The target is a peptidyl-glycine alpha-amidating monooxygenase-like protein from Amniota, possibly a single domain of it.

Target sequence: MYLMMSVNTVIPPGEKVVDADIACHYKRFPMHLFAYRVHTHKLGKVVSGYRVRNGQWTLVGRQSPQLPQAFYPVEHPVDVSYDDILAARCVFSGEGRTTETHIG

Starting minibinder sequence: GNNNPVVADFDLDEDNLDEEQEVESEDDDGETYTITVSMTRTDDPDLYDFELKIRYPDGDETTDTFVAPPNGDLLLVQ

Predicted structure:
């Protein structure tokens, strides 16, 4: 099981779309991702995860974090090898807020 | 700024049932996160309870539970 946490994200009030992007080098034994889970603060709209290899982005999964908290199937299972990049985008909205929201 | 993730990695298999695995990770500012995972049997022999605990630098803790099959090749993004 591999966990990536986005930390220290600030959502300005009234901002319709705020992206928080994370990426790391994978430095473990090969894995074959068959399922994924996304979780965020209540302002989270969508989370997507990717394998990046030789500049090529392969989707692992994309889901609303406001849907039931579960492991969802990776539609096309993705192998992850040493030196691959794992990347994720967390999309938030500050719409309807009057103050900053700090996530992390 | 660049948002390097706080990363935790766990080996989940039937040899680790009912054992907590704990990883300490730091963010770019040196703040420490403690991530704990356990996998336990349910009343359904094909499904396991996963417990994910996160202790934040300020001392707050969260605990999430979810049900998954016993395959450990899972990606979590939060």
């Amino acid at each position: 099981m591999y966990l990536m946490m986005s930390v220290n994200t600030v959502i300005p009030p009234g901002e319709k779309v705020v992206d928080a992007d994370i990426a790391c080098h994978y430095k473990r034994f090969p894995m074959h991702l068959f399922a994924y889970r996304v979780h965020t603060h209540k302002l989270g709209k969508v989370v997507s995860g990717y394998r990046v290899r030789n500049g090529q982005w392969t989707l692992v999964g994309r889901q609303s974090p406001q849907l039931p908290q579960a492991f969802y199937p990776v539609e096309h299972p993705v192998d992850v090898s040493y030196d691959d990049i794992l990347a994720a985008r967390c999309v938030f909205s500050g719409e309807g807020r009057t103050t900053e929201t700090h996530i992390g | 700024g660049n948002n390097n993730p706080v990363v935790a990695d766990f080996d989940l298999d039937e040899d680790n049932l009912d054992e907590e695995q704990e990883v300490e990770s730091e963010d770019d500012d040196g703040e420490t996160y403690t991530i704990t995972v356990s996998m336990t049997r349910t009343d359904d022999p094909d499904l396991y309870d996963f417990e994910l605990k996160i202790r934040y630098p300020d001392g707050d803790e969260t605990t999430d539970t979810f049900v998954a099959p016993p395959n450990g090749d899972l990606l979590l993004v939060q």

All structures and binding effects described here were predicted by computer, not measured in a laboratory.

## Design 1: Gln78→Leu

The binder's C-terminal Gln78 lay against target Leu3 and His39 and formed backbone hydrogen bonds with Met4 and Ser6. With leucine there, the design was expected to be a weaker binder than the starting sequence, which remained the parent for further mutations.

Leucine kept those contacts and added target Met5. However, binder Ala8 and Ile35 lost touch with target Leu3 as binder Leu52 met it, so the branched side chain may have disturbed the packing nearby.

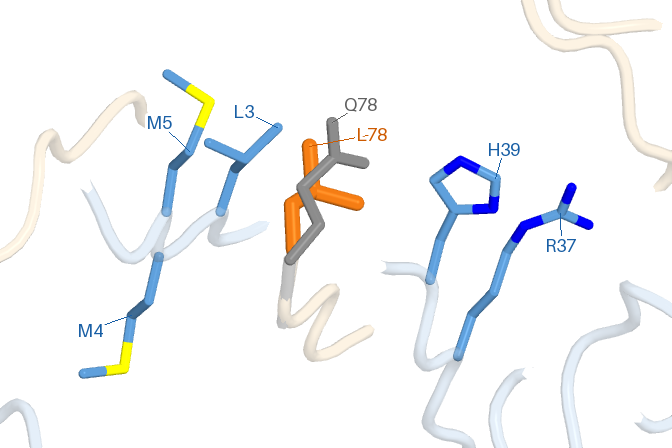
Gln78→Leu, with the old side chain in gray, the new one in orange, and target Leu3, Met4, Met5, Arg37 and His39 in blue. These views use one predicted model apiece and draw its polar contacts as dashes; only those that persist from model to model count as bonds in the text.

## Design 2: Arg41→Lys

Arg41, in the binder's third strand, had no lasting contact with the target. Exchanging it for lysine left predicted binding about the same, and the parent was kept. Lysine did not engage the target either, and trading one positive residue for another away from the interface probably mattered little.

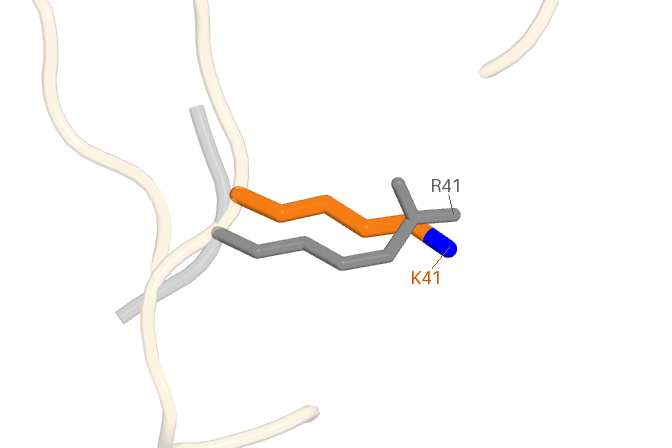
Arg41→Lys, with no target residue near enough to be shown.

## Design 3: Asn2→Ile

Asn2 sat in the binder's N-terminal loop without a stable partner on the target. The isoleucine variant was expected to be a stronger binder and became the parent.

Ile2 settled against target Asp21, Ile22 and Ala23, and binder Asn3 gained a backbone hydrogen bond to Ala23, although binder Tyr33 left target Met5. A hydrophobic side chain that favors an extended backbone likely helped fasten the loose tail along this target strand.

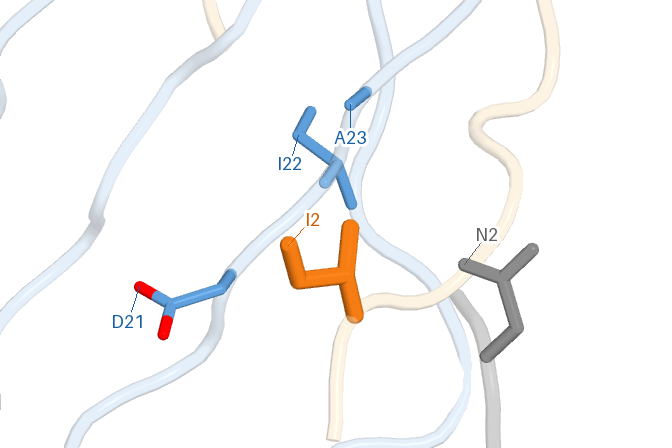
Asn2→Ile beside target Asp21, Ile22 and Ala23, with the old binder overlaid on the new pose.

## Design 4: Val6→Trp, Asp9→Met and Pro69→Thr

In the binder's first strand, Val6 paired with the backbone of target Met5 and touched Met5 and Val7, while Asp9 touched target Tyr2 and formed a salt bridge with Arg28. Binder Pro69, in a loop, rested on target Phe34.

This combination was expected to be a far weaker binder and was discarded. No reliable pose emerged, so its contacts could not be read. Crowding by tryptophan, loss of the salt bridge and a looser loop were all possible causes.

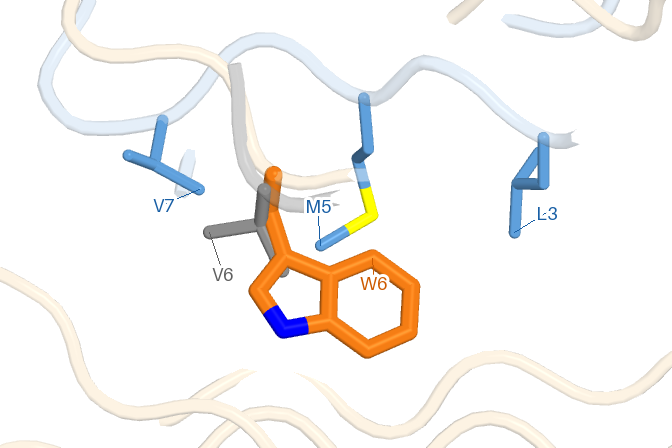
Val6→Trp with target Leu3, Met5 and Val7.

## Design 5: Asp27→Glu and Leu75→Phe

Binder Asp27, in the second strand, only grazed target Val7 and Asn8. Leu75, in the binder's last strand, nestled among target Tyr2, Met4, Leu33 and Val60, with backbone bonds to Ala35 and Arg37. The double mutant was expected to be a weaker binder, so the parent stayed.

Glu27 gained a hydrogen bond to target Asn8, and Phe75 added target Tyr36 to leucine's contacts. These gains did not explain the decline. The ring may have fitted the hydrophobic site less well, but neither mutation was tried alone.

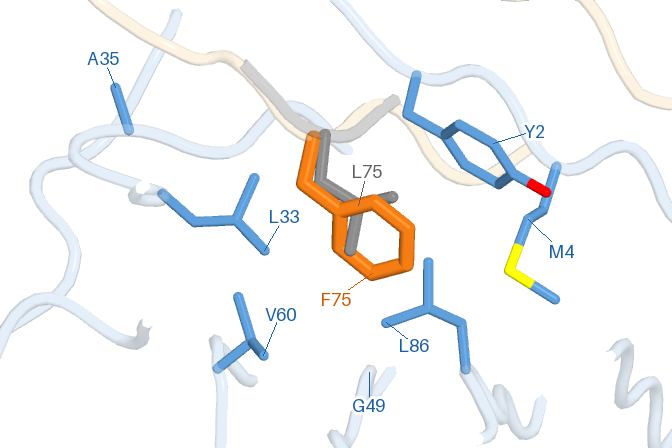
Leu75→Phe among target Tyr2, Met4, Leu33 and Val60.

## Design 6: Val7→Met and Phe66→Asp

Binder Val7 touched target Tyr2 and Met4, and Phe66, in the binder's fifth strand, lay against target Arg37 and Phe71. The design was expected to bind about as well as the parent and was not adopted.

Met7 touched target Tyr2 and Cys24. Asp66 gave up target Phe71 but formed a salt bridge with Arg37 and a hydrogen bond to the Ala70 backbone, while binder Phe50 reached target Met1, Arg37 and Phe71. These additions may have offset the missing ring.

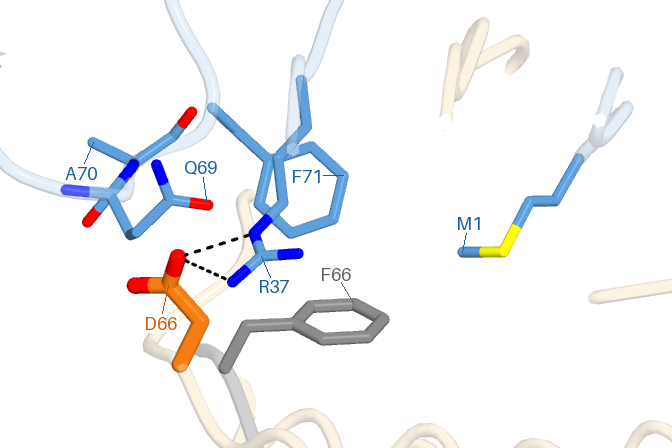
Phe66→Asp near target Met1, Arg37, Ala70 and Phe71.

## Design 7: Asn71→Ser and Gly72→Asp

Both positions lay in the loop before the binder's last strand. In the parent, Asn71 made no persistent contact, and Gly72 merely brushed target Met1 and Phe34. The pair gave what was expected to be a stronger binder, and both mutations were carried forward.

Ser71 rested on target Phe34, and Asp72 formed a backbone hydrogen bond with target Met1. Replacing flexible glycine may have steadied the loop. Still, the starting design had made similar contacts, and neither mutation could be credited separately.

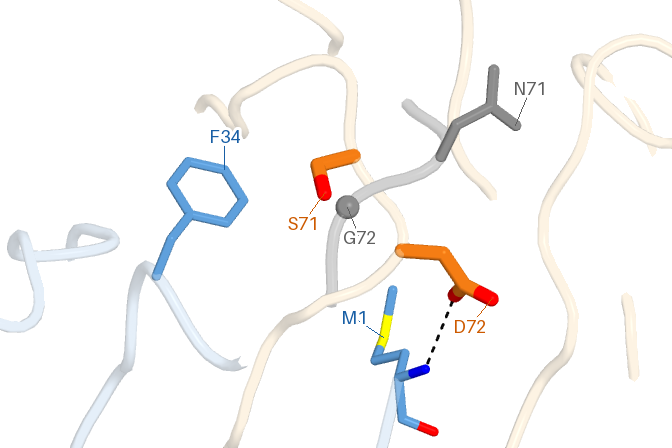
Asn71→Ser and Gly72→Asp beside target Met1 and Phe34.

## Design 8: Pro5→Ala

Pro5, just before the binder's first strand, fitted against target Met4, Ile22, Ala23 and Cys24. The alanine version was expected to be a weaker binder and was dropped.

Ala5 reached only target Ile22. The binder's tail found other hydrogen bonds, but its Ile2 left target Ile22 and Ala23, and its Asn3 lost the bond to Ala23. Proline's rigid ring probably both filled this patch and aimed the tail along the target.

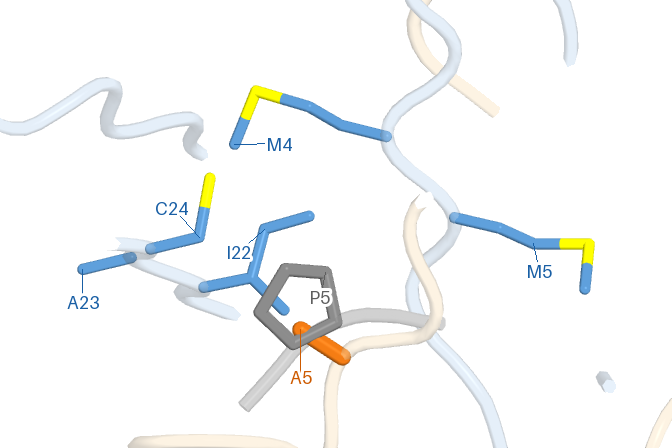
Pro5→Ala with target Met4, Ile22, Ala23 and Cys24.

## Design 9: Thr62→Glu and Asp73→Asn

Thr62, in the binder's fifth strand, had no regular target partner. Binder loop residue Asp73 touched target His32 and Phe34 and hydrogen-bonded to their backbones. Expected binding was essentially unchanged, and the parent was retained.

Glu62 gained a hydrogen bond to target His41, and Asn73 reproduced the contacts of aspartate, suggesting that they did not require a negative charge.

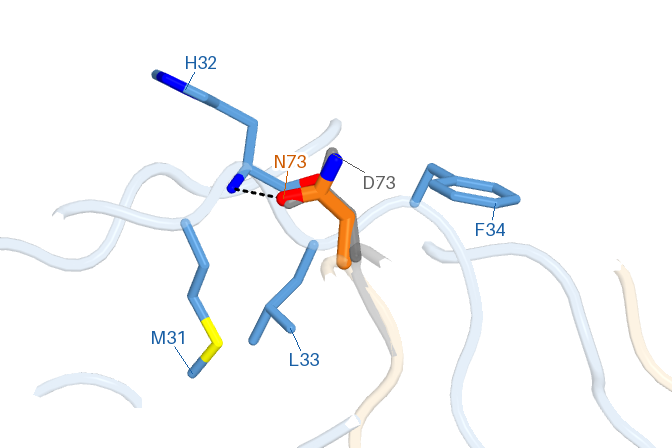
Asp73→Asn alongside target Met31, His32, Leu33 and Phe34.

## Design 10: Leu75→Gln

Binder Leu75 occupied the hydrophobic site formed by target Tyr2, Met4, Leu33 and Val60, its backbone paired with Ala35 and Arg37. Glutamine was expected to make a weaker binder, so leucine stayed.

Gln75 instead touched target Met1, Leu3, Arg37 and Phe71 and paired with the backbones of Tyr2 and Met4, all previously partners of binder Leu76. The strand had apparently slipped by one residue, perhaps to avoid burying a polar amide among nonpolar side chains.

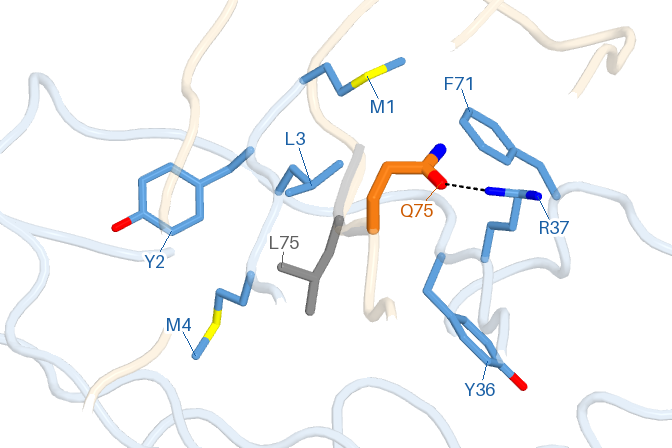
Leu75→Gln with target Met1, Tyr2, Leu3, Met4, Arg37 and Phe71.

## Design 11: Pro5→Ala, Asp13→Leu and Leu76→Glu

Binder Pro5 covered the patch around target Ile22, while binder loop residue Asp13 had no stable contact. Leu76, in the binder's last strand, touched target Met1, Leu3, Arg37 and Phe71. The result was expected to be a weaker binder and was set aside.

Ala5 again kept only target Ile22, and Leu13 found no partner. Glu76 formed a salt bridge with target Arg37 but lost Phe71. Because Pro5→Ala was unfavorable alone, it could have explained the decline, leaving glutamate's effect uncertain.

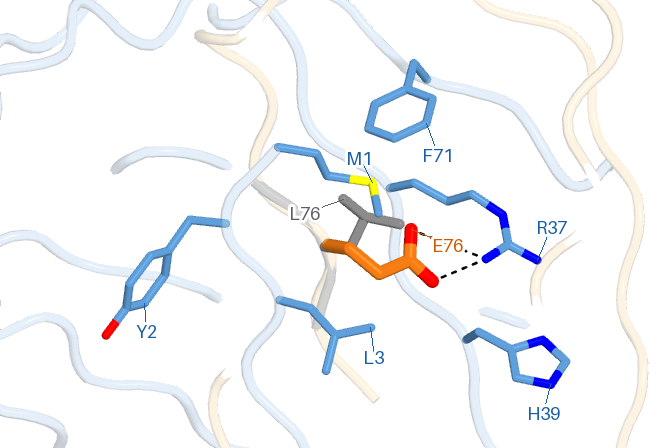
Leu76→Glu near target Met1, Leu3, Arg37 and Phe71.

## Design 12: Thr62→Glu

Binder Thr62, still without a firm target contact, was now mutated alone. The design was expected to be neither a stronger nor a weaker binder, and threonine remained. Glu62 again hydrogen-bonded to target His41, a bond that perhaps only repaid the cost of displacing water and ordering a long side chain.

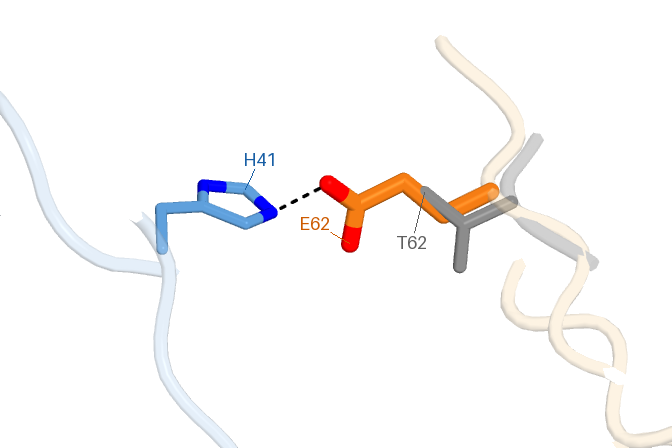
Thr62→Glu next to target His41.

## Design 13: Pro5→His and Val77→Glu

Binder Pro5 sat against target Met4, Ile22, Ala23 and Cys24. Val77, in the binder's last strand, touched target Val47 and Ala88 and made backbone bonds with Arg37 and His39. Expected to be a weaker binder, this design was not kept.

The pose shifted. His5 touched target Ile22 and bonded to the Ala23 backbone. Glu77 left its hydrophobic site, formed a salt bridge with target Arg37 and took up the former partners of binder Gln78. This suggested another slip to avoid burying a polar group, though histidine may also have contributed.

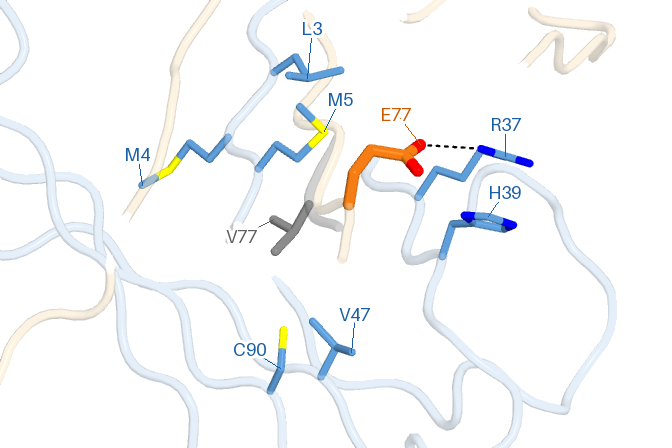
Val77→Glu with target Leu3, Met5, Arg37, His39 and Val47.

## Design 14: Met39→Ser, Leu76→Ser and Val77→Ile

Met39, in the binder's third strand, had no sustained target contact. Binder Leu76 faced target Met1, Leu3, Arg37 and Phe71, and binder Val77 faced target Val47 and Ala88. The triple mutant was expected to be a stronger binder and became the parent.

Ser39 remained uninvolved. Ser76 still touched target Met1 and Leu3 and now hydrogen-bonded to Arg37, while Ile77 kept valine's partners. Both preserved their backbone pairing. Isoleucine may have filled its site more fully, and serine may have suited the nearby charge, but their contributions were not separated.

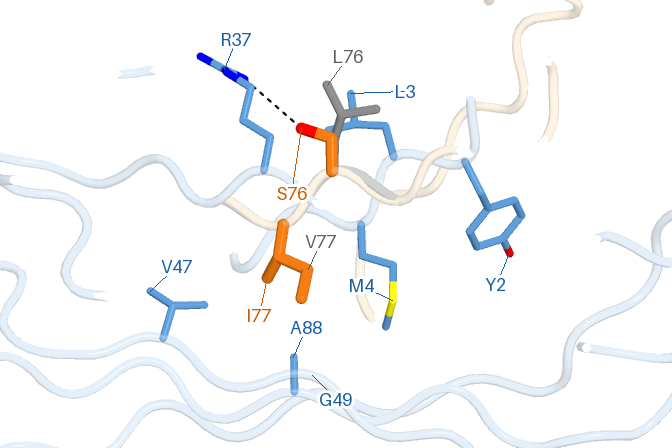
Leu76→Ser and Val77→Ile among target Leu3, Arg37, Val47 and Ala88.

## Design 15: Val7→Phe and Leu75→Met

Binder Val7 and Leu75 both touched target Tyr2, with Leu75 also meeting target Met4, Leu33 and Val60. Changing both was expected to give a weaker binder, and the parent stood.

Phe7 added target Met4 and Cys24, but Met75 lost Tyr2, and binder Ile2 came away from target Asp21, Ile22 and Ala23. The bulky ring may have displaced the tail, or flexible methionine may have fitted less snugly than leucine.

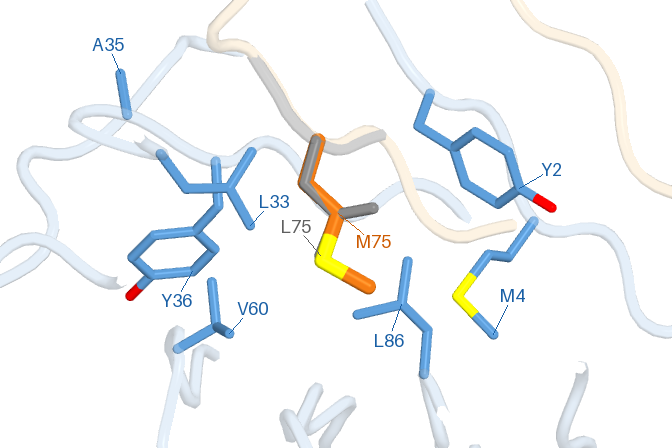
Leu75→Met amid target Tyr2, Met4, Leu33 and Val60.

## Design 16: Leu74→Ala and Ser76→Gly

Leu74, opening the binder's last strand, contacted target Met1, Phe34, Ala35 and Phe71. Binder Ser76 touched target Met1 and Leu3 and bonded to Arg37. With both shortened, the design was expected to be a weaker binder and was passed over.

Ala74 lost target Phe34, as did binder Pro69 and Ser71, and Gly76 retained only its backbone bonds. Reduced packing and glycine's poor strand propensity were both plausible causes.

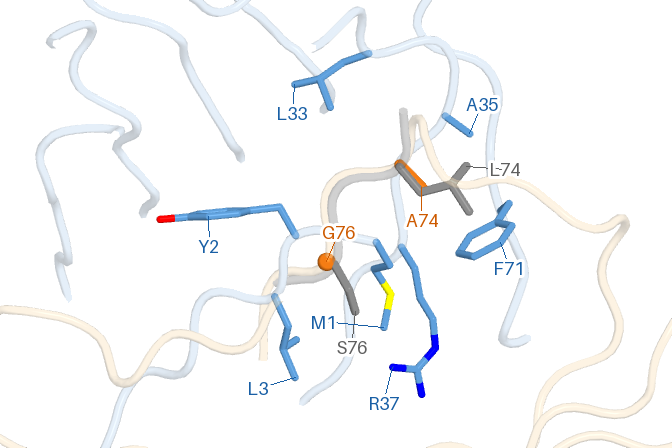
Leu74→Ala and Ser76→Gly with target Met1, Leu3, Ala35, Arg37 and Phe71.

## Design 17: Phe10→Ile and Ile54→Tyr

Phe10, in the binder's first strand, paired with the backbone of target Met1, and Ile54, in its fourth strand, touched target Met5. This variant was expected to be a weaker binder, so neither mutation was kept.

Both new residues preserved those contacts, but binder Ser76 lost its contact with target Leu3 and its bond to Arg37. Altered packing within the binder may have shifted the last strand, though the contacts gave no clear cause.

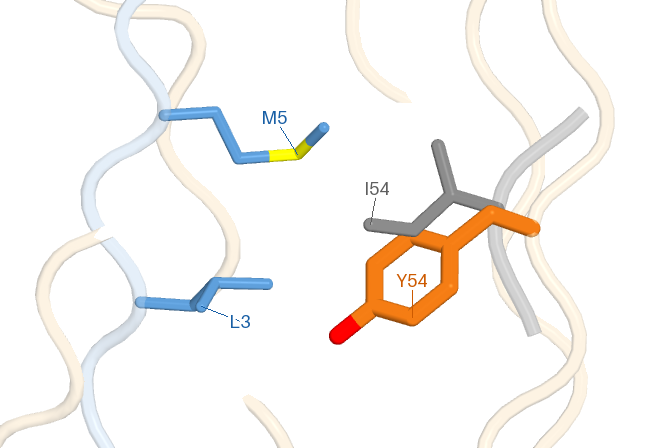
Ile54→Tyr beside target Leu3 and Met5.

## The best design and what the predictions favored

Design 14 was the best overall and was expected to be a far stronger binder than the starting sequence. It carried Asn2→Ile, Met39→Ser, Asn71→Ser, Gly72→Asp, Leu76→Ser and Val77→Ile.

Final sequence: GINNPVVADFDLDEDNLDEEQEVESEDDDGETYTITVSSTRTDDPDLYDFELKIRYPDGDETTDTFVAPPSDDLLSIQ

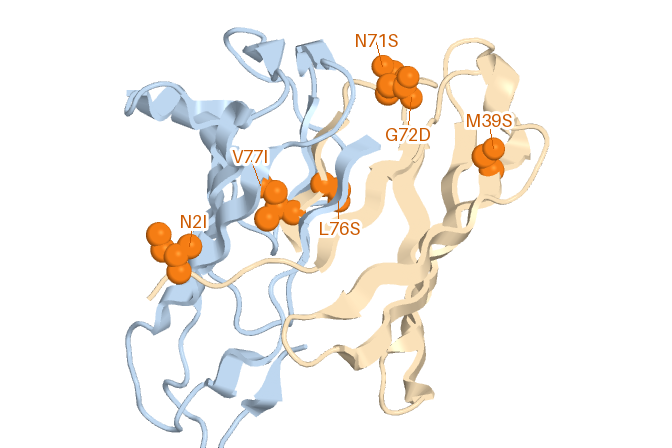
The final complex, with the target in pale blue, the binder in pale orange and the mutated side chains as orange spheres.

The predictions favored a binder whose residues 74 to 78 paired with two target segments, Tyr2 to Ser6 and Ala35 to His39. Along this binder strand, they favored leucine at 74 against target Phe34 and Phe71, leucine at 75 by target Leu33 and Val60, and a branched hydrophobic residue at 77 against target Val47 and Ala88. Position 76 accepted serine beside target Arg37, and glutamine was preferred to leucine at 78.

Binder residues 6 to 10 supplied further backbone pairing with target Met1 to Met5. Ahead of them, the predictions favored hydrophobic Ile2 and rigid Pro5 on the patch around target Ile22. The binder loop by target Phe34 did best with Ser71 and Asp72 together.

The clearest changes to avoid were alanine at 5, glutamine at 75 and leucine at 78, each tried alone. Combined mutations also cautioned against large aromatics at 6, 7, 54 or 75, a charge at 77, and trimming 74 and 76 together. Extra hydrogen bonds or salt bridges did not reliably improve predicted binding, which was best served by keeping the strands in register and the hydrophobic sites closely filled.